Designing a minibinder against Sbal223_3990

The surface covered by the binder combined part of a helix, neighboring strands and exposed loops on the target, the UPF0102 protein Sbal223_3990 from Shewanella baltica. A 76-residue minibinder lay across it with two helices.

Target sequence: MTLGQQAEAHAQRYLEQQGLTFVERNVRYPFGEIDLIMRHKSHWVFVEVKYRSATQYGGALQALSAAQITRIRKAANHYLQLNRLDVPCRFDVIAMEADQIHWLVDAF

Starting binder: MTNEEIYEEVFRLNEKEVKVYEEILKIIYEIIDLKFKGESKKIVKKIEELEKKRKKLLGIAKGYERKQKELLKKLR

Modelled complex:
């Protein structure tokens, strides 16, 4: 299991502990990708997982760009359309460093 | 409007939306960095100010997205 897959699994468990329900991971399209899909009541929650290792060179959090935001939003819209879902949705960020998790609700 | 004019305006709105997301991203990373530094009163207050600014910008970006969707409905 890669570091990214471990971070996504950890983020999933954290969000489940916060009362969200898991739907799917690693949805990929040619034009975009979704790390983690959760539900909270009627909301579909698309989650981008970013991590930083304390031992990493430079210690920088994985970069998120405006282009990547656009790709994530396009992928999410396509996912909802394919599954015929007309539901409220939001985009959250989980930022992980060592043993700390920070959840940014409705980040973008 | 012609279809060409619709696509040109959608492109222009998309450029504005992207620039707003660039500003939102700067704020997101600043908040994350501050959260990893600690929870002093100074840090908490700064995060609250940044969150207020981020939410305002997100509303602006969503506004551009809505305008684009409305224009695309006019395609012939």
């Amino acid at each position: 299991m890669t570091l990214g897959q471990q971070a996504e699994a950890h983020a999933q468990r954290y969000l489940e502990q916060q009362g969200l329900t898991f739907v799917e991971r690693n949805v990929r399209y040619p034009f975009g990708e979704i790390d983690l899909i959760m539900r909270h009541k009627s909301h579909w929650v698309f989650v981008e997982v970013k991590y930083r290792s304390a031992t990493q060179y430079g210690g920088a959090l994985q970069a998120l760009s405006a282009a990547q935001i656009t790709r994530i939003r396009k992928a999410a819209n396509h996912y909802l359309q394919l599954n015929r879902l007309d539901v409220p949705c939001r985009f959250d960020v989980i930022a992980m460093e060592a043993d700390q998790i920070h959840w940014l609700v409705d980040a973008f | 409007m012609t279809n060409e004019e619709i696509y040109e305006e959608v492109f222009r709105l998309n450029e504005k939306e992207v620039k707003v997301y660039e500003e939102i991203l700067k704020i997101i990373y600043e908040i994350i960095d501050l959260k990893f530094k600690g929870e002093s009163k100074k840090i908490v207050k700064k995060i609250e100010e940044l969150e207020k600014k981020r939410k305002k910008l997100l509303g602006i970006a969503k506004g551009y997205e809505r305008k684009q969707k409305e224009l695309l409905k006019k395609l012939r």

All structures and effects came from comparing computed models of the complex, and none was measured. Each variant was made from the best binder so far, called the current lead, and judged against it. Mutations were carried forward only when a variant became the current lead.

The first variant, K35R, changed a helix 1 lysine that rested against target H102. It was predicted to be tolerated, and the starting design remained the current lead. The arginine only grazed target H102, W103 and L104, so its larger charged group apparently added little.

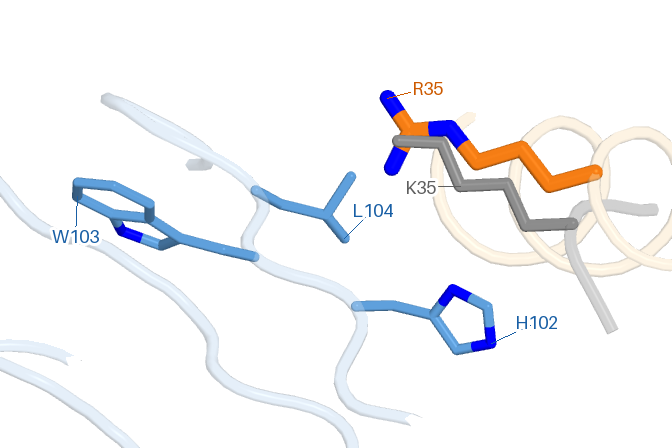
K35R beside target H102, W103 and L104, with the old side chain gray, the new one orange and target residues blue. Dashes in these pictures mark polar contacts in a single prediction; the description keeps to bonds found in a majority of the models.

I31V and K62G came together, altering a helix 1 isoleucine that brushed target L104 and a helix 2 lysine that formed a salt bridge with target D106. Computed binding held level. Valine kept the light contact and glycine made no lasting one, suggesting that the salt bridge was dispensable here.

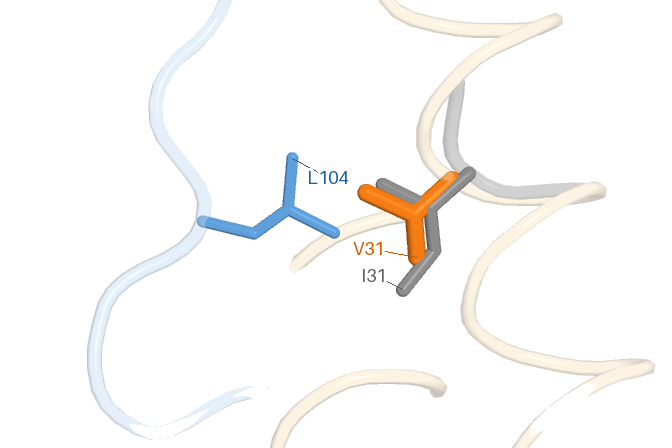
I31V next to target L104.

K35I put a branched hydrocarbon in place of the lysine lying against target H102. The variant was predicted to bind about as well as the current lead. Isoleucine also packed against H102, so this contact probably did not require a positive charge.

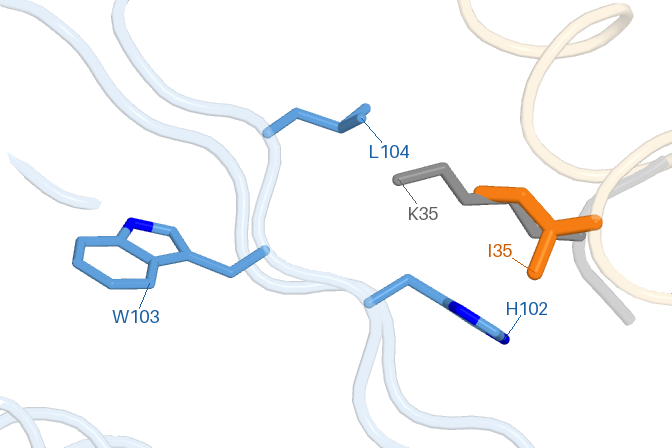
K35I with target H102, W103 and L104.

L25F enlarged a helix 1 leucine nestled against target L64, S65, A66 and I69, where a loop met the target helix. Computed binding went down. Phenylalanine retained L64 and S65 but lost A66 and I69, perhaps because the rigid ring fitted this corner poorly and offered no polar interaction in return.

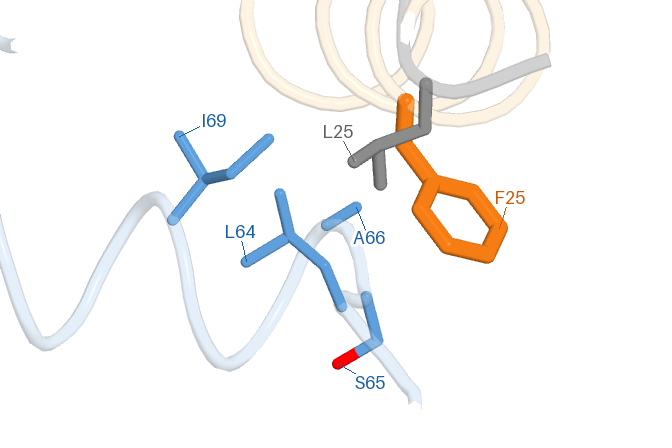
L25F among target L64, S65, A66 and I69.

L25R changed the same leucine, while R54F replaced a helix 2 arginine that lay against target A107 and hydrogen-bonded to the backbone of target D106 and A107. The pair was predicted to be severely damaging. The binder could not be placed reliably, leaving no new contacts to interpret. A charge in a largely nonpolar corner and the loss of hydrogen-bond donors were both plausible causes.

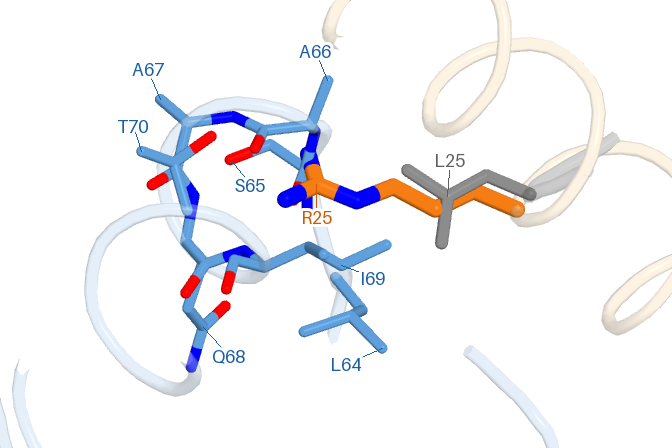
L25R laid onto the earlier design's pose, with target residues L64 through T70.

The next variant combined F36K and L58Y. Binder F36, in helix 1, had covered target strand residues M96, E97, Q100 and H102, and binder L58, in helix 2, had touched target D106 and F108. Computed binding fell sharply, and no dependable arrangement of the complex emerged. Lysine may have been a poor substitute for a flat aromatic face, or tyrosine may have crowded the target loop.

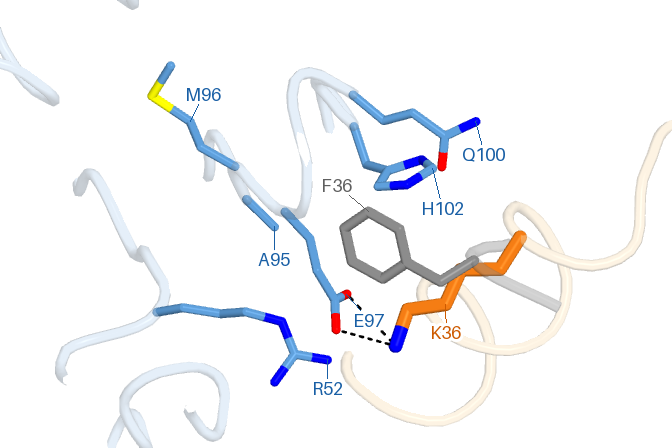
F36K with target R52, A95, M96, E97, Q100 and H102.

D33A removed a helix 1 carboxylate that formed a salt bridge with target R52. The mutation was predicted to be tolerated. Alanine had no persistent target contact, and the bridge was probably worth little, as is common when water competes for surface charges.

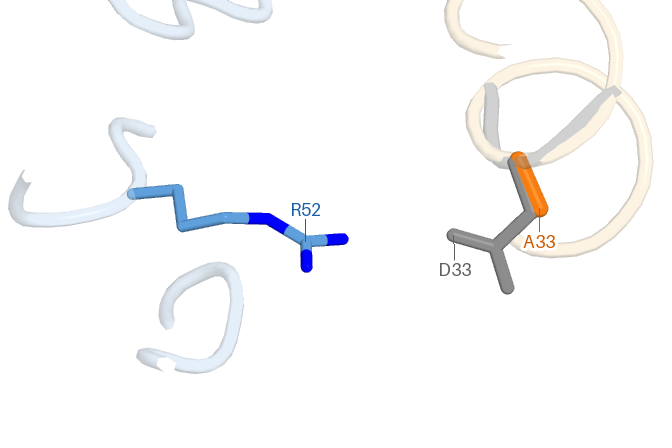
D33A opposite target R52.

V18A trimmed a helix 1 valine that only just reached target A66. Computed binding stayed about the same. Alanine made a similarly faint contact, as might be expected at the rim of an interface.

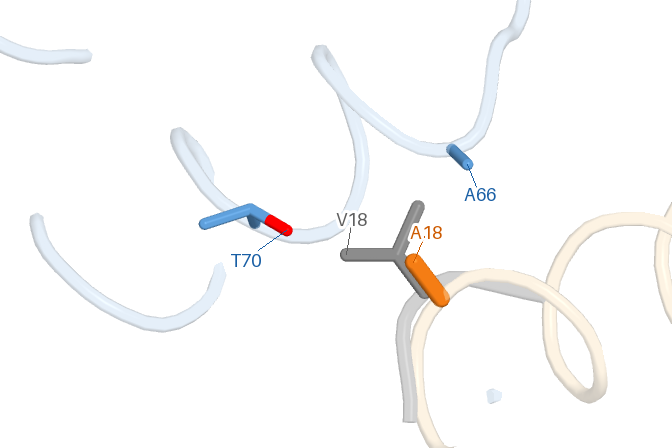
V18A near target A66 and T70.

Y29F and I32M were paired in helix 1. The tyrosine had contacted target L61, A63 and L64 and hydrogen-bonded to the backbone of Q62 and L64, while the isoleucine had sat against target L61, A95 and L104. Predicted binding was essentially unchanged. Phenylalanine kept A63 and L64 without the hydrogen bonds, and methionine reached L61, A95 and H102, so nonpolar packing seemed sufficient in this combination.

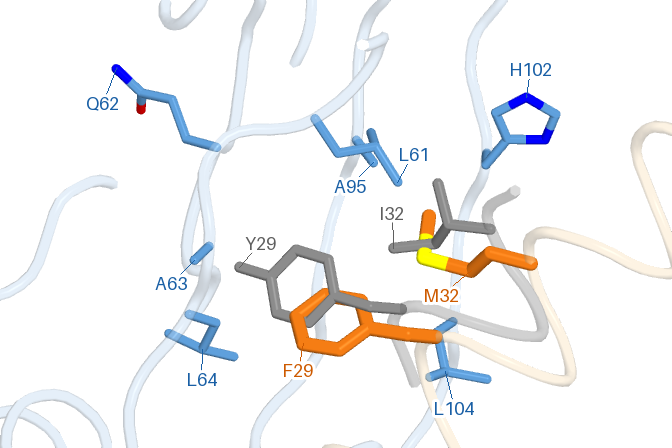
Y29F and I32M with target L61 through L64, A95, H102 and L104.

L25Y replaced the leucine beside target L64, S65, A66 and I69 with tyrosine. It was predicted to improve binding, and the variant became the current lead. Tyrosine lay against target Q62 and S65 and hydrogen-bonded to S65. Binder E22 and I28 gained contacts with target A66 and F108, respectively, while binder D33 lost its salt bridge. Since phenylalanine had fared worse, the hydroxyl group was the likely source of the gain.

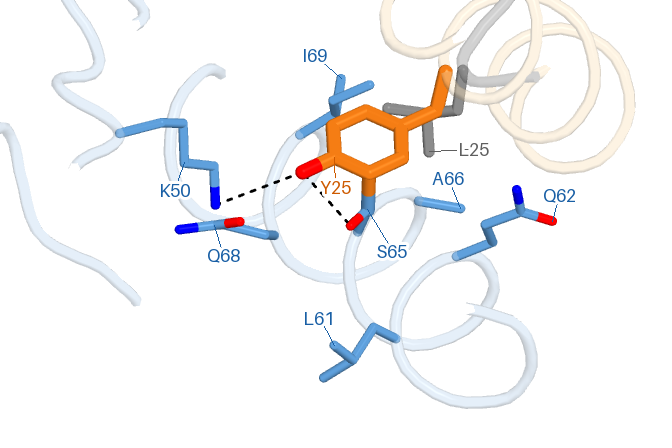
L25Y with target K50, L61, Q62, S65, A66, Q68 and I69.

Y21E exchanged a helix 1 tyrosine that leaned on target I69, R73 and F108 and hydrogen-bonded to R73. It was predicted to impair binding severely, and the binder's placement became uncertain. Glutamate could in principle have paired with target R73, but charge apparently could not replace the ring's broad surface.

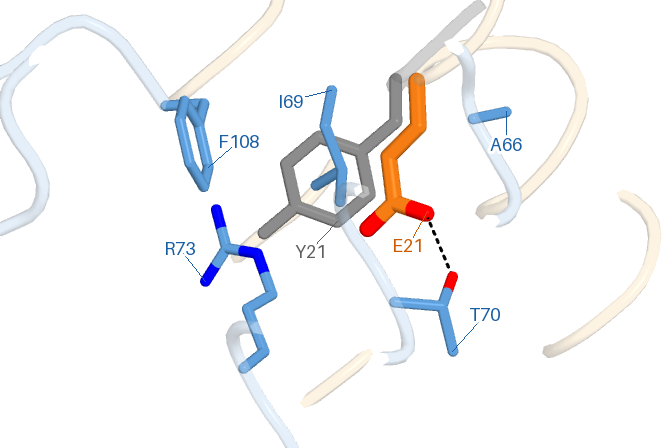
Y21E facing target A66, I69, T70, R73 and F108.

Y25R and R54K altered the tyrosine touching target Q62 and S65 and the arginine holding the backbone of target D106 and A107. The variant was predicted to bind far worse. Binder R25 touched S65 without a hydrogen bond, while K54 kept both backbone bonds, although binder L58 and K62 lost hold of target D106. Suspicion fell on R25, present in both this pair and an earlier damaging one, but neither isolated it.

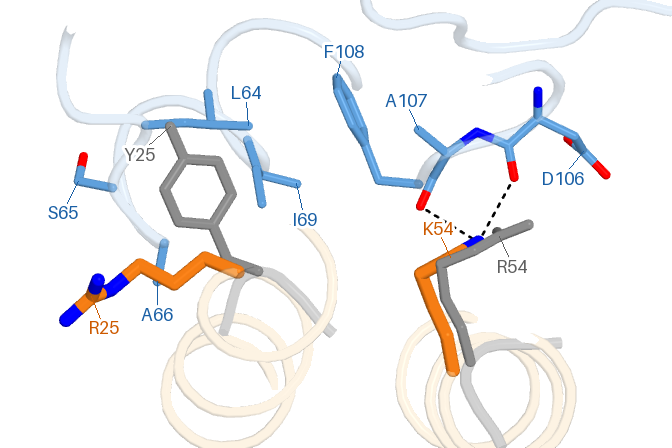
Y25R and R54K with target L64, S65, A66, I69 and D106 through F108.

Y21M was also combined with R54K, changing the ring against target I69, R73 and F108 along with the arginine at target D106 and A107. Computed binding went down steeply. Methionine reached target A66 and I69 but neither R73 nor F108, and lysine bonded only to A107. Binder L58 and K62 again lost target D106, while binder D33 regained its salt bridge. The missing ring, the looser grip on the loop, or both could have been responsible.

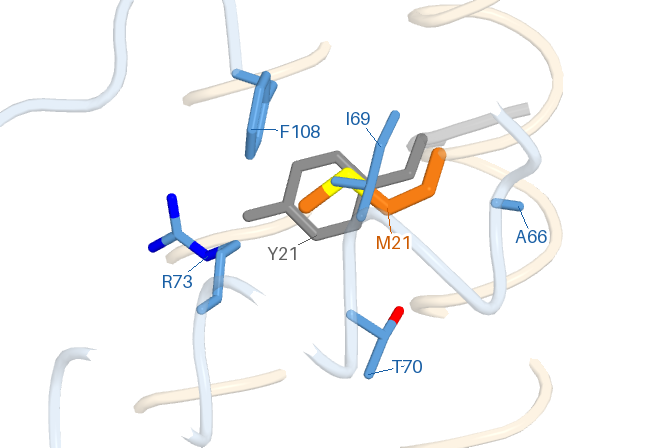
Y21M with target A66, I69, T70, R73 and F108.

Y21W enlarged the ring against target I69, R73 and F108, and Y29N shortened a tyrosine that by now only skimmed target K50 and S65. Together they were predicted to be advantageous, and both entered the current lead. Tryptophan spanned target A66, I69, R73 and F108, while asparagine touched target A63 and hydrogen-bonded to the L64 backbone. Wider aromatic coverage and a renewed hold on the loop may each have contributed.

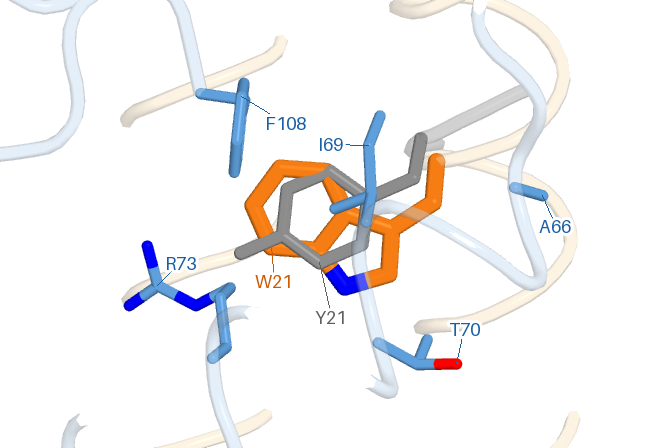
Y21W beside target A66, I69, T70, R73 and F108.

Y25S shrank the tyrosine that, in this lead, rested on target L64, S65 and A66. The variant was predicted to bind far better and became the current lead. Serine touched only S65, so the contacts alone did not explain the gain. A small residue that retained a hydroxyl may have let helix 1 settle more comfortably against the loop.

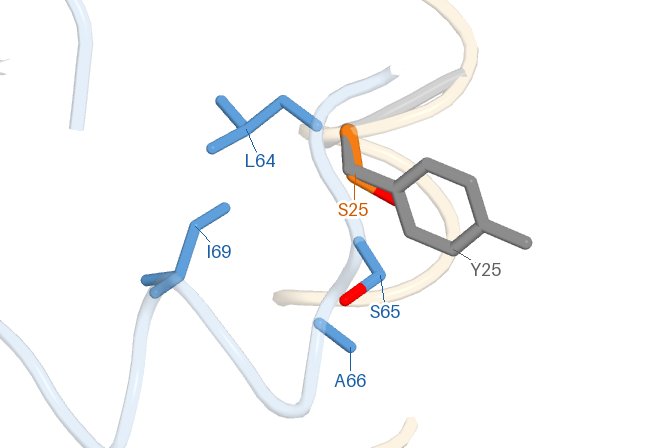
Y25S among target L64, S65, A66 and I69.

R54V removed the arginine bonded to the backbone of target D106 and A107. It was predicted to be damaging. Valine scarcely reached A107, and its side chain could not donate hydrogen bonds, which probably cost helix 2 an anchor.

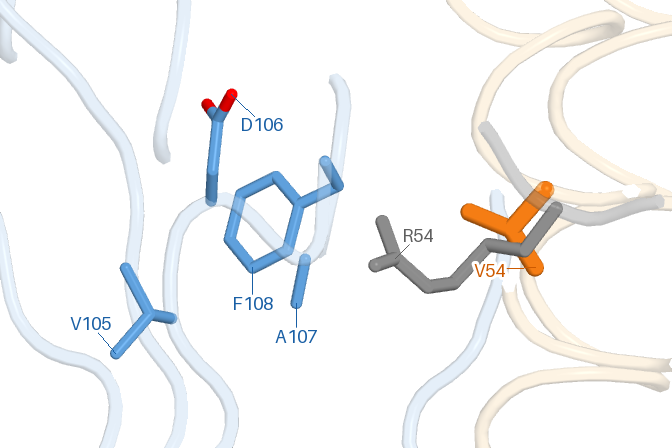
R54V opposite target V105, D106, A107 and F108.

E22N changed a helix 1 glutamate lying against target A66. It was predicted to be tolerated. Asparagine made only a glancing contact with A66, suggesting that little depended on this packing or charge.

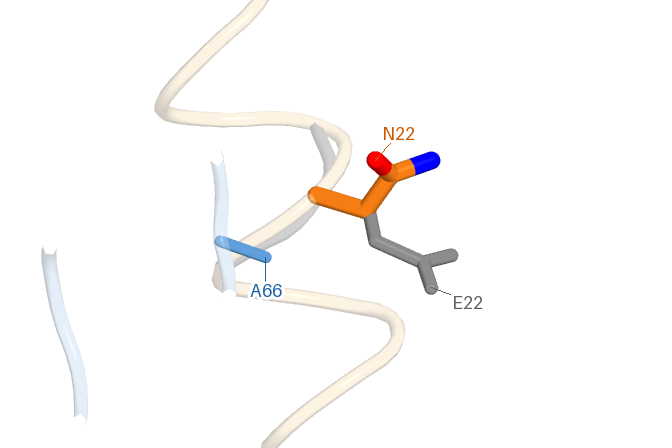
E22N next to target A66.

I32V and K35S shortened the isoleucine against target L61, A95 and L104 and the lysine against target H102 and L104. Computed binding hardly moved. Valine kept L61 and A95, while the serine touched H102 and hydrogen-bonded to it through its own backbone, perhaps offsetting the lost L104 contacts.

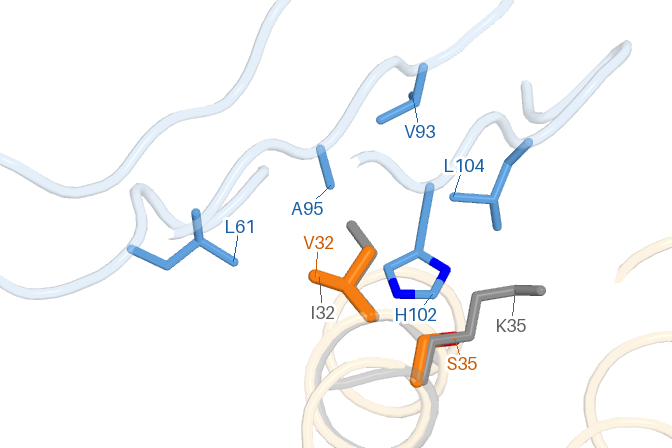
I32V and K35S with target L61, V93, A95, H102 and L104.

The best design overall carried Y21W, L25S and Y29N relative to the start. It was predicted to bind far better than the starting binder, with a confidently modelled interface.

Final binder: MTNEEIYEEVFRLNEKEVKVWEEISKIINEIIDLKFKGESKKIVKKIEELEKKRKKLLGIAKGYERKQKELLKKLR

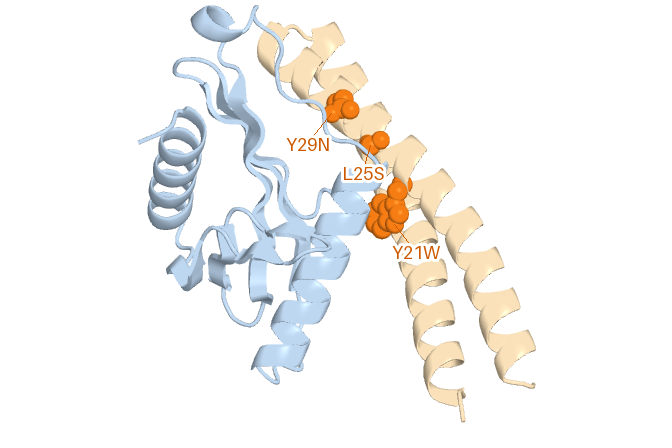
The final complex, with the target pale blue, the binder pale orange and the side chains changed from the start as orange spheres.

Taken together, the predictions favored a large aromatic residue at binder position 21, covering target I69, R73 and F108. At position 25, beside target S65, they favored an uncharged hydroxyl-bearing residue, with serine best in the presence of W21 and N29. That asparagine bonded to the target L64 backbone, though its own contribution was never isolated. Nonpolar binder I28, I32 and F36 extended the interface over the target's loops and strands, and position 54 appeared to need a long hydrogen-bond donor such as arginine for the backbone of target D106 and A107.

Binder positions 18, 22, 31, 32, 33, 35 and 62 accepted the substitutions tried. The predictions argued against glutamate at 21, phenylalanine at 25 and valine at 54. From paired mutations only, they also gave reason to avoid methionine at 21, arginine at 25, lysine or phenylalanine at 54, and F36K together with L58Y.